The target is siroheme synthase from Pseudomonadota.

Target sequence: MIICIGAGPGDIGYLTQRGAELIRDADVVAGFEAVLNVVRSLIPETARVISMGYRDQVEQLDKVAVDHHAGKKCVVVFMGDIHFSGFQYLERVERACGHPVESLPGISSAQILASRAKVCFDETTFITFHRRGDLEPFKRHLVHVLQDQRNAIVIPCPWDAARSFMPWHIAKYLIEQGIPPSQPTEVWENLTRAEAEWHGTLAECAEREVSDMSIMLIRTMAPMASQIEPAP

Starting nanobody, numbered sequentially along the chain: QLQLQESGPGLVKPSETLSLTCTVSGGSISTMFYLWSWIRQPPGKGLEWIGHISYTGVTKYNPSLKNRVTISVDTSKNQFSLKLSSVTAADTAVYYCAREYEEIEDMDSRGQGTLVTVSS

Modelled complex:
Amino acid sequence: MIICIGAGPGDIGYLTQRGAELIRDADVVAGFEAVLNVVRSLIPETARVISMGYRDQVEQLDKVAVDHHAGKKCVVVFMGDIHFSGFQYLERVERACGHPVESLPGISSAQILASRAKVCFDETTFITFHRRGDLEPFKRHLVHVLQDQRNAIVIPCPWDAARSFMPWHIAKYLIEQGIPPSQPTEVWENLTRAEAEWHGTLAECAEREVSDMSIMLIRTMAPMASQIEPAP
Amino acid sequence: QLQLQESGPGLVKPSETLSLTCTVSGGSISTMFYLWSWIRQPPGKGLEWIGHISYTGVTKYNPSLKNRVTISVDTSKNQFSLKLSSVTAADTAVYYCAREYEEIEDMDSRGQGTLVTVSS
Repeated sequence: MIICIGAGPGDIGYLTQRGAELIRDADVVAGFEAVLNVVRSLIPETARVISMGYRDQVEQLDKVAVDHHAGKKCVVVFMGDIHFSGFQYLERVERACGHPVESLPGISSAQILASRAKVCFDETTFITFHRRGDLEPFKRHLVHVLQDQRNAIVIPCPWDAARSFMPWHIAKYLIEQGIPPSQPTEVWENLTRAEAEWHGTLAECAEREVSDMSIMLIRTMAPMASQIEPAP
Repeated sequence: QLQLQESGPGLVKPSETLSLTCTVSGGSISTMFYLWSWIRQPPGKGLEWIGHISYTGVTKYNPSLKNRVTISVDTSKNQFSLKLSSVTAADTAVYYCAREYEEIEDMDSRGQGTLVTVSS
């Protein structure tokens, strides 16, 4: 048996009951160090723990696959929910096993944000820039989302200067594309873990650097009075 | 902005221990998802990964060096360190500290590097 498990946003209290049961019953628990740390207290002393990083993940997943084919109960853990920003990880597990692998959902930081900020997903679009490839279609989509009077929950890209697209970069881009500088904006950091929140405008966000572990909410606004700010 | 700065002696005698410290500013070494790495480039050769340490203290080392390498972290000083024992002239290189993302293949940030010469 092998299964991939979303472990939630960082606080173990957001791990699903079924996820916890599978971890407690596992012969092998594998994952990146950050998520192994979250679930560490649930891992049986008898279980083999396989920590991986980007440099050795193929090799370590091959070891998991060997144990799986030998009939051991293998669990591969992922932070949050694998389908929000980690689907390539599931593909790597399936490649190592040579067959489709089930994924159990977890609670994404996007869901935590929606709860904290009291926004409805029916009126809200989720966009992640925490990905590889050409970001331009996603940037254009974000503009269209806001023009369509929807809220946007946005995961930034905290990578190096050549690839980074953080809340202040996103805010500047949106203003350049004609989104009102007065657009209500929130930045939430470290959700479920020493979290912090900030509320302001898109213009204020453009001048505010925040931590790598941030997630952004841009709220729709009343369509008449505040859509356009005068040019300077 | 995150900055990484290597420090330590530029000259080390053969058979002694090379000791370097990386000071991190503009970000926290305790941040989840990041690995803190040492990399070196011997003269005329490519980059060689030495090892890394996670924010929780879990280490992994290049198998060719593992018997001689210790990487440690001091979260209170926002620093991490390299010790390489029993050095020879082959350990002469430019040494870099770096921040790596545990899930992504690409290197995120790297220091300017410091030359360490092993000489009698």

All structures and binding outcomes here are computational predictions, and none has been measured.

## Round 1: T31S

T31S removes a methyl group from the binder's Thr31, a CDR1 residue that only grazes target Met213. The substitution is predicted to be damaging, so the starting design remains the baseline. The variant has no reliable modelled pose, and so faint a contact does not explain the loss.

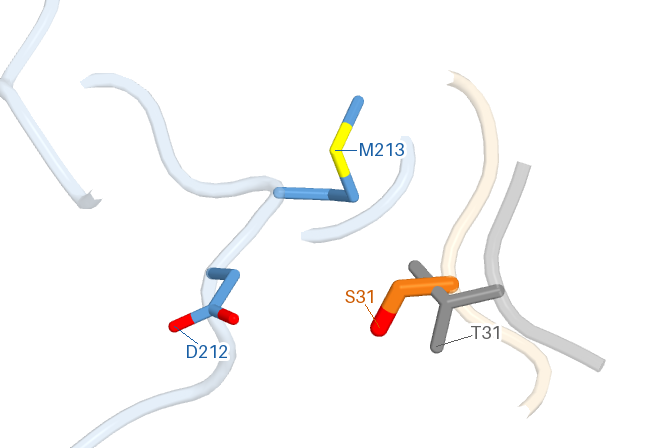
T31S beside target Asp212 and Met213, with the old side chain in gray, the new one in orange and target residues in blue. Dashes in these pictures mark polar contacts in a single prediction; the text goes by what most predictions agree on, which may be fewer bonds.

## Round 2: S30N and Y101H

S30N alters a CDR1 serine with no lasting target contact, while Y101H replaces a CDR3 tyrosine resting against target His130. Together they are predicted to be advantageous, and both enter the baseline. Asn30 also lacks a steady partner, His101 just brushes target Tyr54, and the binder's Glu102 gains contact with target Glu33. A smaller ring may let CDR3 settle better, though neither substitution is tested alone.

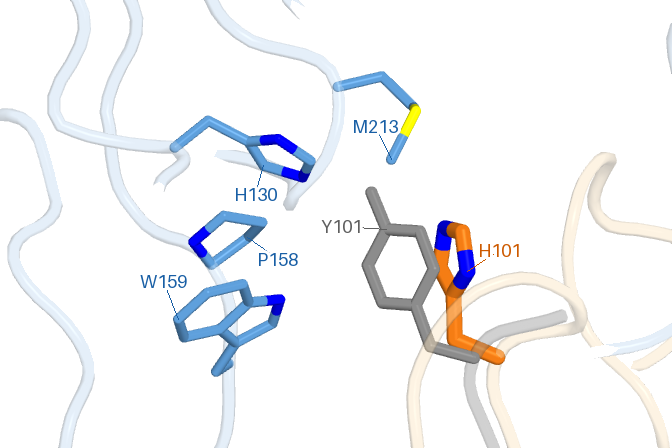
Y101H with target His130, Pro158, Trp159 and Met213.

## Round 3: M32Y and E103M

M32Y enlarges a CDR1 residue lying against target Ala34 and Arg193, and E103M removes a CDR3 charge next to target Phe32. This pair is predicted to be severely damaging and is dropped. No dependable pose emerges. A rigid ring may fit poorly where methionine can bend, but this round cannot separate the two effects.

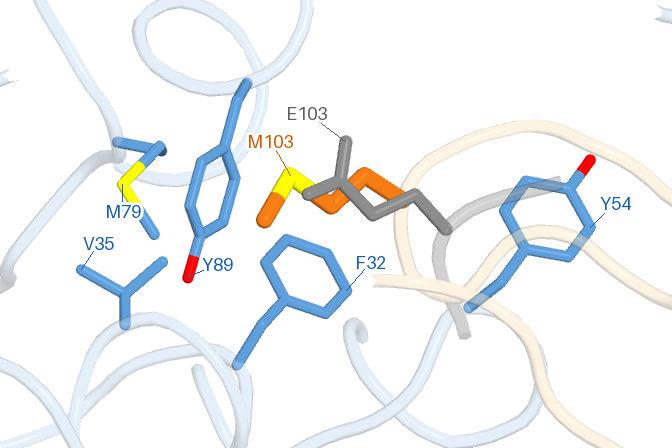
E103M among target Phe32, Val35, Tyr54, Met79 and Tyr89.

## Round 4: I104Y

In CDR3, I104Y puts an aromatic ring in place of an isoleucine that leans on target Trp159. It is predicted to be tolerated, with no clear gain, and the baseline keeps Ile104. Tyr104 still meets Trp159 and also touches and hydrogen-bonds to target His130. There seems to be room for a ring, although the added contacts bring no evident benefit.

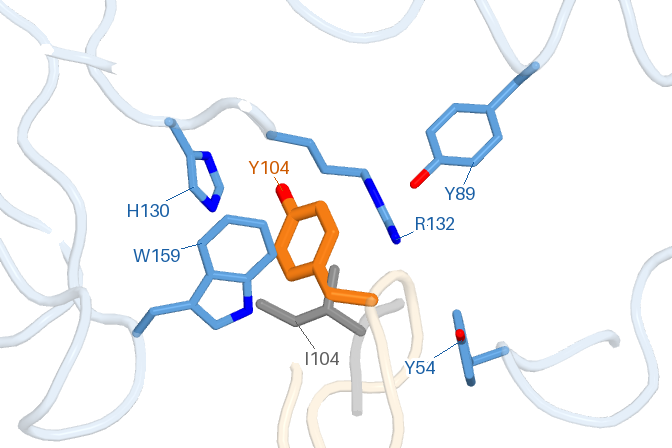
I104Y near target His130, Arg132 and Trp159.

## Round 5: E103M

E103M now comes alone, changing the binder glutamate that lies against target Phe32. Glu103 stays, because the substitution is predicted to be damaging. Methionine preserves the Phe32 contact, but the binder's Lys60 loses its hydrogen bond to the backbone of target Ser51, and binder Glu102 no longer packs against target Glu33. The glutamate may therefore help seat the wider interface. The larger loss in round 3 suggests that M32Y adds harm of its own.

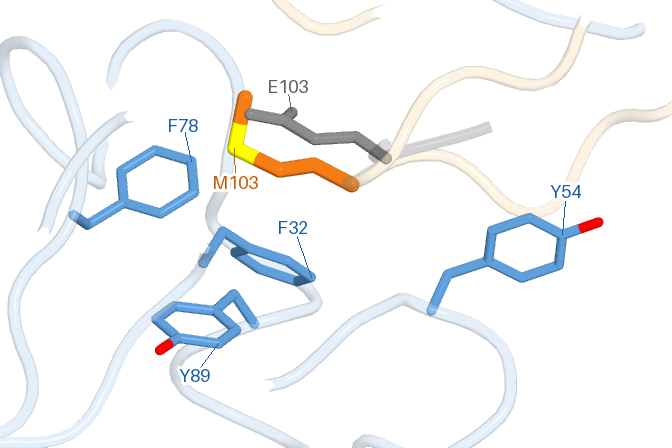
E103M with target Phe32, Tyr54, Phe78 and Tyr89.

## Round 6: E102Q

Glu102 in CDR3 nestles against target Phe32, Glu33 and Ala34, hydrogen-bonds to the backbone of the latter two, and pairs its own backbone with that of target Tyr54. E102Q turns its carboxylate into an amide. Despite the similar shape, this is predicted to be highly damaging and is rejected. The variant cannot be placed with confidence. A carboxylate probably suits the exposed backbone NH groups at the start of this target helix much better than a neutral amide does.

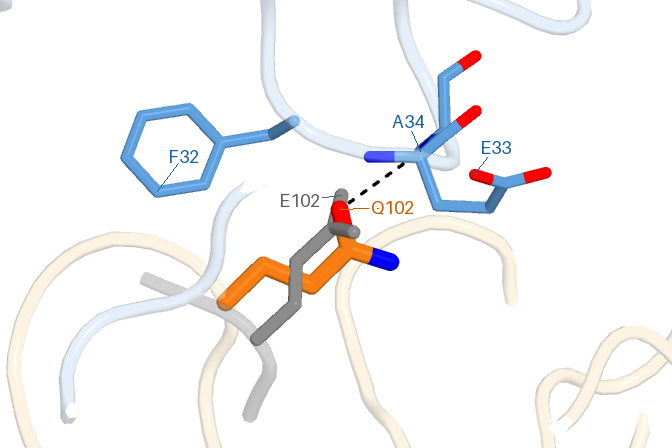
E102Q beside target Phe32, Glu33 and Ala34.

## Round 7: I104W and E105G

I104W enlarges the CDR3 residue on target Trp159. E105G strips the side chain from its neighbour, which touches target Tyr54 and bonds through its backbone to target Arg163. The combination is predicted to be tolerated, leaving the baseline unchanged. Trp104 reaches both target His130 and Trp159, Gly105 only skims target Tyr54 and Arg55, and binder Glu100 loses its hydrogen bond to Tyr54. Gains and losses may cancel.

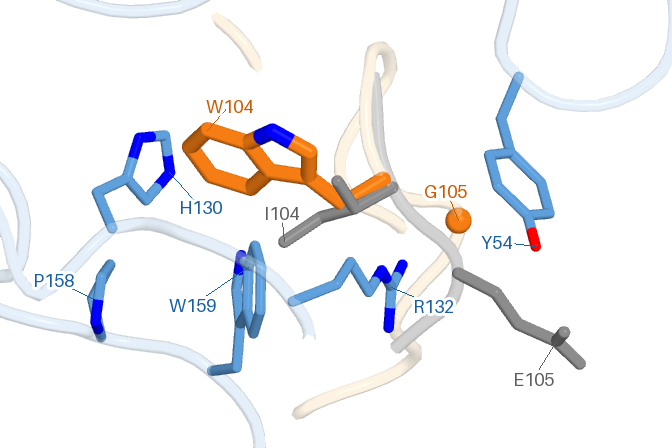
I104W and E105G with target Tyr54, His130 and Trp159.

## Round 8: V58K and E103F

V58K introduces a positive charge where CDR2 meets target Glu33, and E103F adds a ring where CDR3 meets target Phe32. The result is predicted to be severely damaging, and neither is kept. There is no trustworthy pose to inspect. Losing Glu103 plausibly contributes, as in round 5, but the lysine's share is unknown.

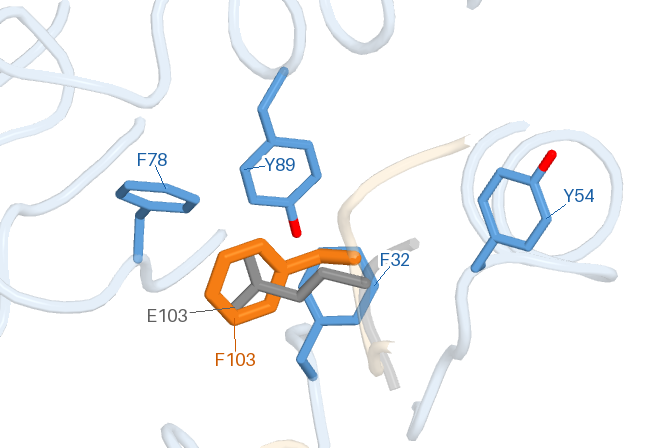
E103F among target Phe32, Tyr54, Phe78 and Tyr89.

## Round 9: R99H

R99H replaces the CDR3 arginine that forms a salt bridge with target Asp212. Histidine is predicted to be damaging here, so Arg99 remains. His99 finds no stable partner, and binder Glu100 loses its hydrogen bond to target Tyr54. The shorter, mostly neutral side chain probably lacks both the reach and the charge for this acidic site.

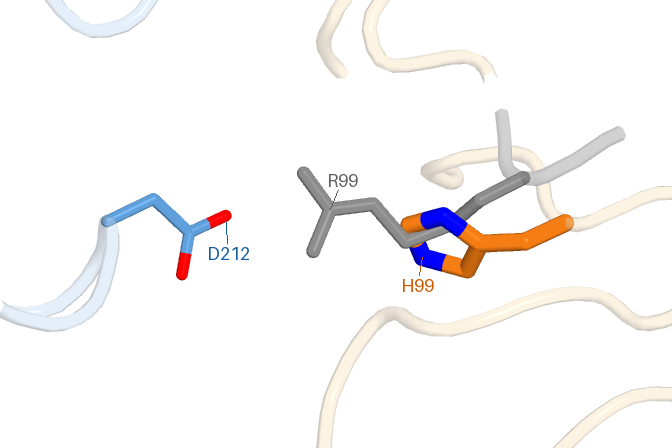
R99H and target Asp212.

## Round 10: F33Y, Y34R and D108G

In CDR1, F33Y adds a hydroxyl to a ring touching target Ala34, Met79 and Met213, and Y34R replaces a tyrosine hydrogen-bonded to target Asp212. In CDR3, D108G removes a negative charge close to target Asp160. The set is predicted to be advantageous and becomes the baseline.

Arg34 forms salt bridges with both aspartates and hydrogen-bonds to the backbone of target Pro158, while binder Arg99 gives up its bridge to Asp212. Gly108 lightly touches target Asp160 and Ala161, and Tyr33 loses the Met79 contact. Better charge matching is the likely benefit, though this round isolates no single substitution.

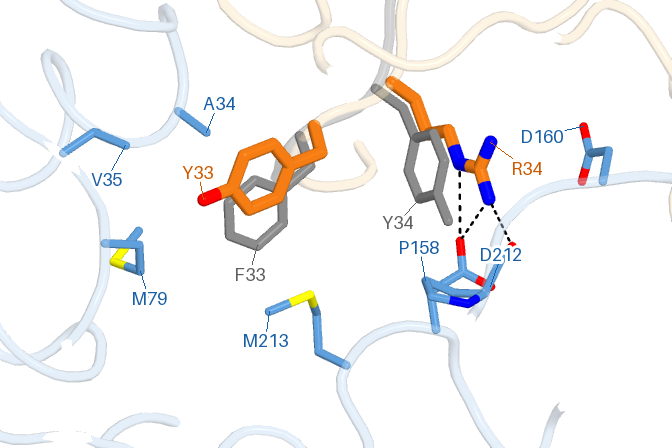
F33Y and Y34R with target Ala34, Met79, Pro158, Asp160, Asp212 and Met213.

## Round 11: Y55D, T56D and V58L

Y55D, T56D and V58L all fall in CDR2. Tyr55 rests on target Ala34, Thr56 hydrogen-bonds to target Glu33 and touches target Asn37, and Val58 also contacts Glu33. Changing all three is predicted to be strongly damaging, and the baseline stands. No convincing pose is found, but two new carboxylates near Glu33 would be expected to repel it.

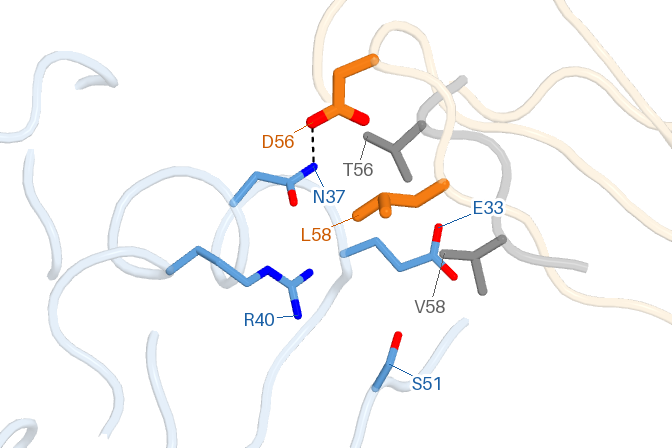
T56D and V58L near target Glu33, Asn37, Arg40 and Ser51.

## Round 12: R99K, E102D and I104H

Within CDR3, R99K changes the arginine now paired with target Asp160, and E102D shortens the glutamate bonded to the backbone of target Glu33 and Ala34. I104H replaces the isoleucine against target Arg132, Trp159 and Arg163. The trio is predicted to be very damaging and is discarded. Its placement on the target is uncertain. Aspartate may fall short of the helix backbone, although the other substitutions could also be responsible.

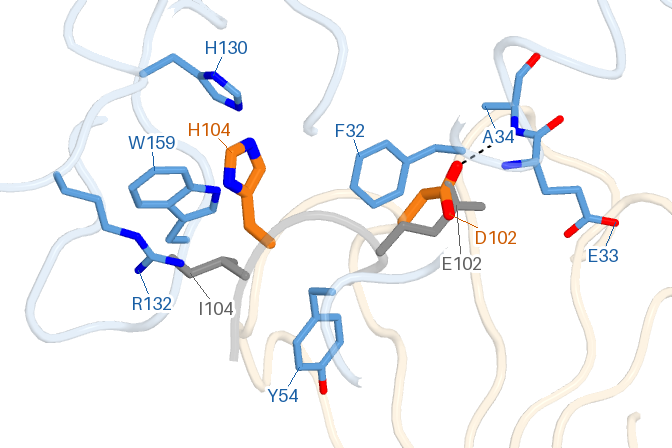
E102D and I104H with target Glu33, Ala34, Arg132 and Trp159.

## Round 13: E102Q and D106E

E102Q again neutralizes the binder glutamate at target Glu33 and Ala34, while D106E lengthens a CDR3 aspartate bonded to the backbone of target Asp160. Neither is carried forward, as the pair is predicted to be severely damaging. The model yields no reliable pose. Given round 6, E102Q could account for the loss, so little can be concluded about D106E.

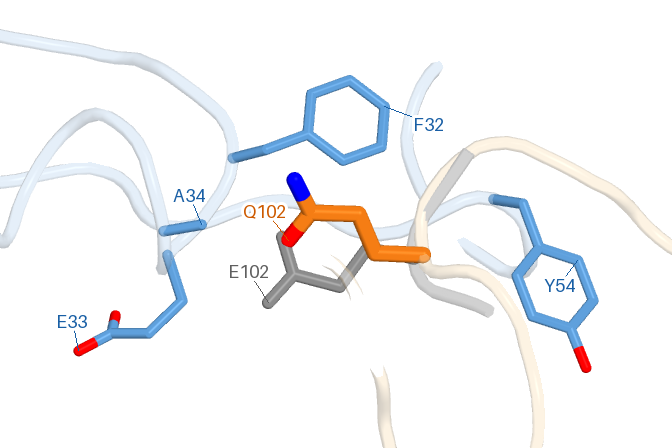
E102Q with target Phe32, Glu33, Ala34 and Tyr54.

## Round 14: E103L and E105A

E103L and E105A make two CDR3 glutamates nonpolar. In this baseline, Glu103 touches target Phe32 and hydrogen-bonds to target His130 and, through its backbone, Arg132. Glu105 lies against target Tyr54. The change is predicted to be highly damaging and is set aside.

The binder shifts, bringing Leu103 against target Phe32, Ala34 and Met79, and both new residues form backbone hydrogen bonds to Tyr54. In CDR2, Tyr55 parts from target Ala34 and Thr56 from target Glu33. Trading polar contacts for hydrophobic ones may pull the binder out of register.

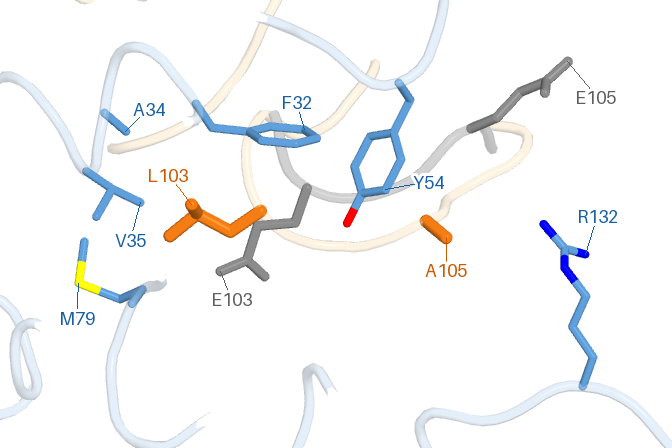
E103L and E105A near target Phe32, Ala34, Tyr54 and Met79, with the old binder laid onto the new pose.

## Round 15: T31S

T31S returns in a baseline where the binder's Thr31 just brushes target Asp212. Once more it is predicted to be damaging, and threonine stays. Ser31 makes no persistent contact, and binder Glu102 loses its packing against target Glu33. Threonine's branched side chain may help shape CDR1, since its direct contacts explain little.

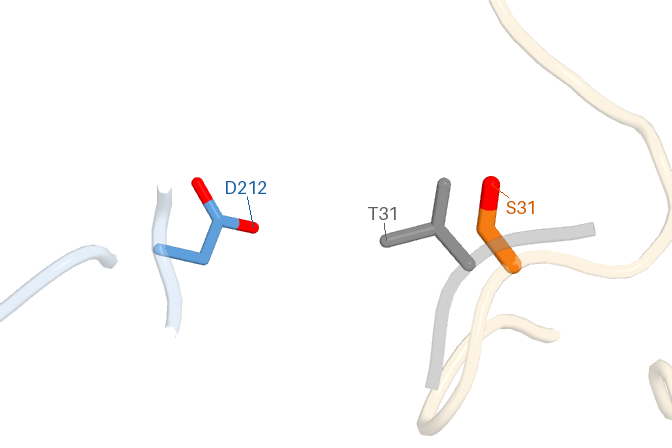
T31S beside target Asp212.

## Round 16: Y33F

Y33F removes the hydroxyl from the CDR1 tyrosine lying against target Ala34 and Met213. This reversion is predicted to be advantageous and joins the baseline. Phe33 keeps both contacts and adds target Val35 and Met79, while binder Glu103 gains packing and a hydrogen bond with target Trp159. The nonpolar patch apparently prefers a plain ring, which implies that the gain in round 10 comes from Y34R, D108G or both.

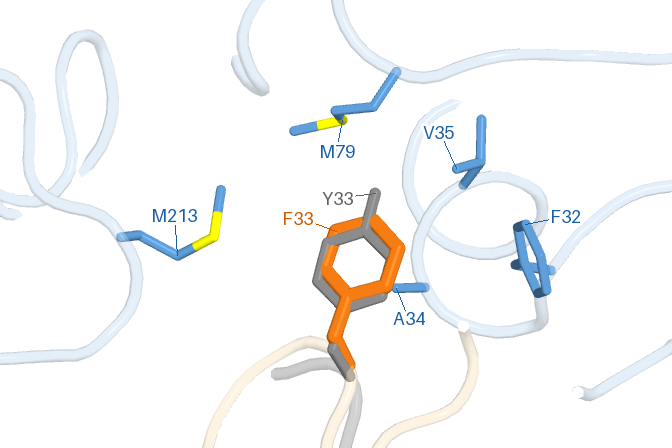
Y33F among target Phe32, Ala34, Val35, Met79 and Met213.

## Round 17: T31V, E105F and D106K

T31V changes the CDR1 threonine grazing target Asp212. In CDR3, E105F replaces a glutamate that touches target Tyr54 and pairs with target Arg55, and D106K reverses a charge beside target Asp160. Collectively they are predicted to be damaging and are not adopted.

Val31 has no steady partner, and Phe105 keeps the Tyr54 contact without the salt bridge. Lys106 engages target Asp212 and the Pro158 backbone, while binder Arg34 loses its bonds to Pro158 and Asp160. The lysine may be competing for a site the arginine already serves.

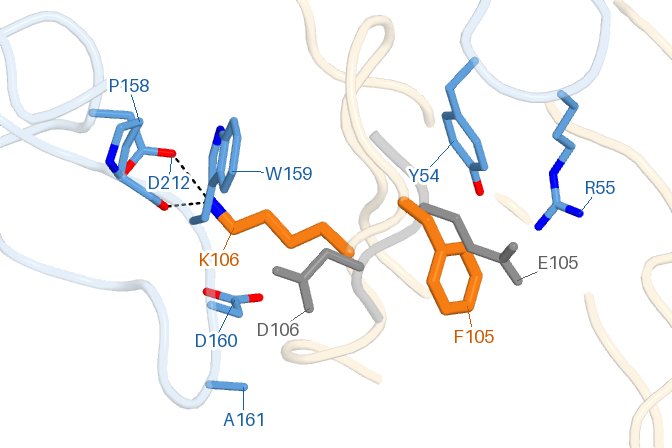
D106K and E105F with target Tyr54, Arg55, Pro158, Asp160 and Asp212.

## What the predictions favor

The best design is the baseline from round 16, which carries S30N, Y34R, Y101H and D108G. It is predicted to bind far better than the start, with a confidently modelled interface.

Final sequence: QLQLQESGPGLVKPSETLSLTCTVSGGSINTMFRLWSWIRQPPGKGLEWIGHISYTGVTKYNPSLKNRVTISVDTSKNQFSLKLSSVTAADTAVYYCAREHEEIEDMGSRGQGTLVTVSS

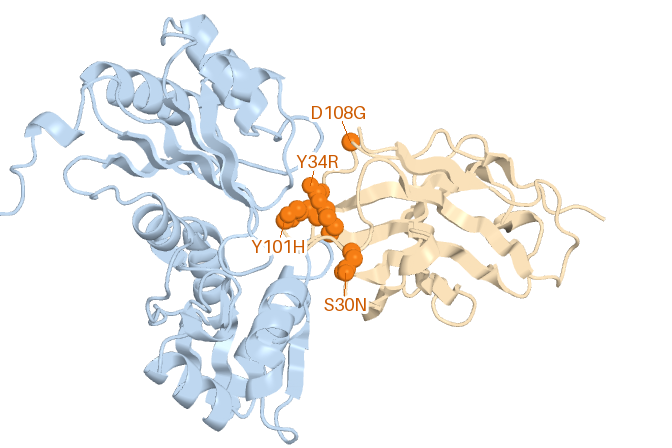
The final complex, with the target in pale blue, the binder in pale orange and side chains that differ from the start as orange spheres.

The clearest preference is for glutamate at binder position 102, against the backbone of target Glu33 and Ala34. Glutamate is also favored at 103, beside target Phe32, His130 and Trp159, and phenylalanine at 33, on the nonpolar patch formed by target Ala34, Val35, Met79 and Met213. Facing target Asp160 and Asp212, the predictions favor binder Arg99 and the combination of Arg34 with Gly108. Binder Thr31 is worth keeping despite its faint contact, while position 104 accepts larger aromatic rings without clear gain.

The predictions argue against neutralizing binder Glu102, making 103 hydrophobic or adding a hydroxyl at 33. With less certainty, because the substitutions come in groups, they also disfavor tyrosine at 32, aspartate at 102, acidic CDR2 residues near target Glu33, and a lysine at 106 that competes with the binder's Arg34.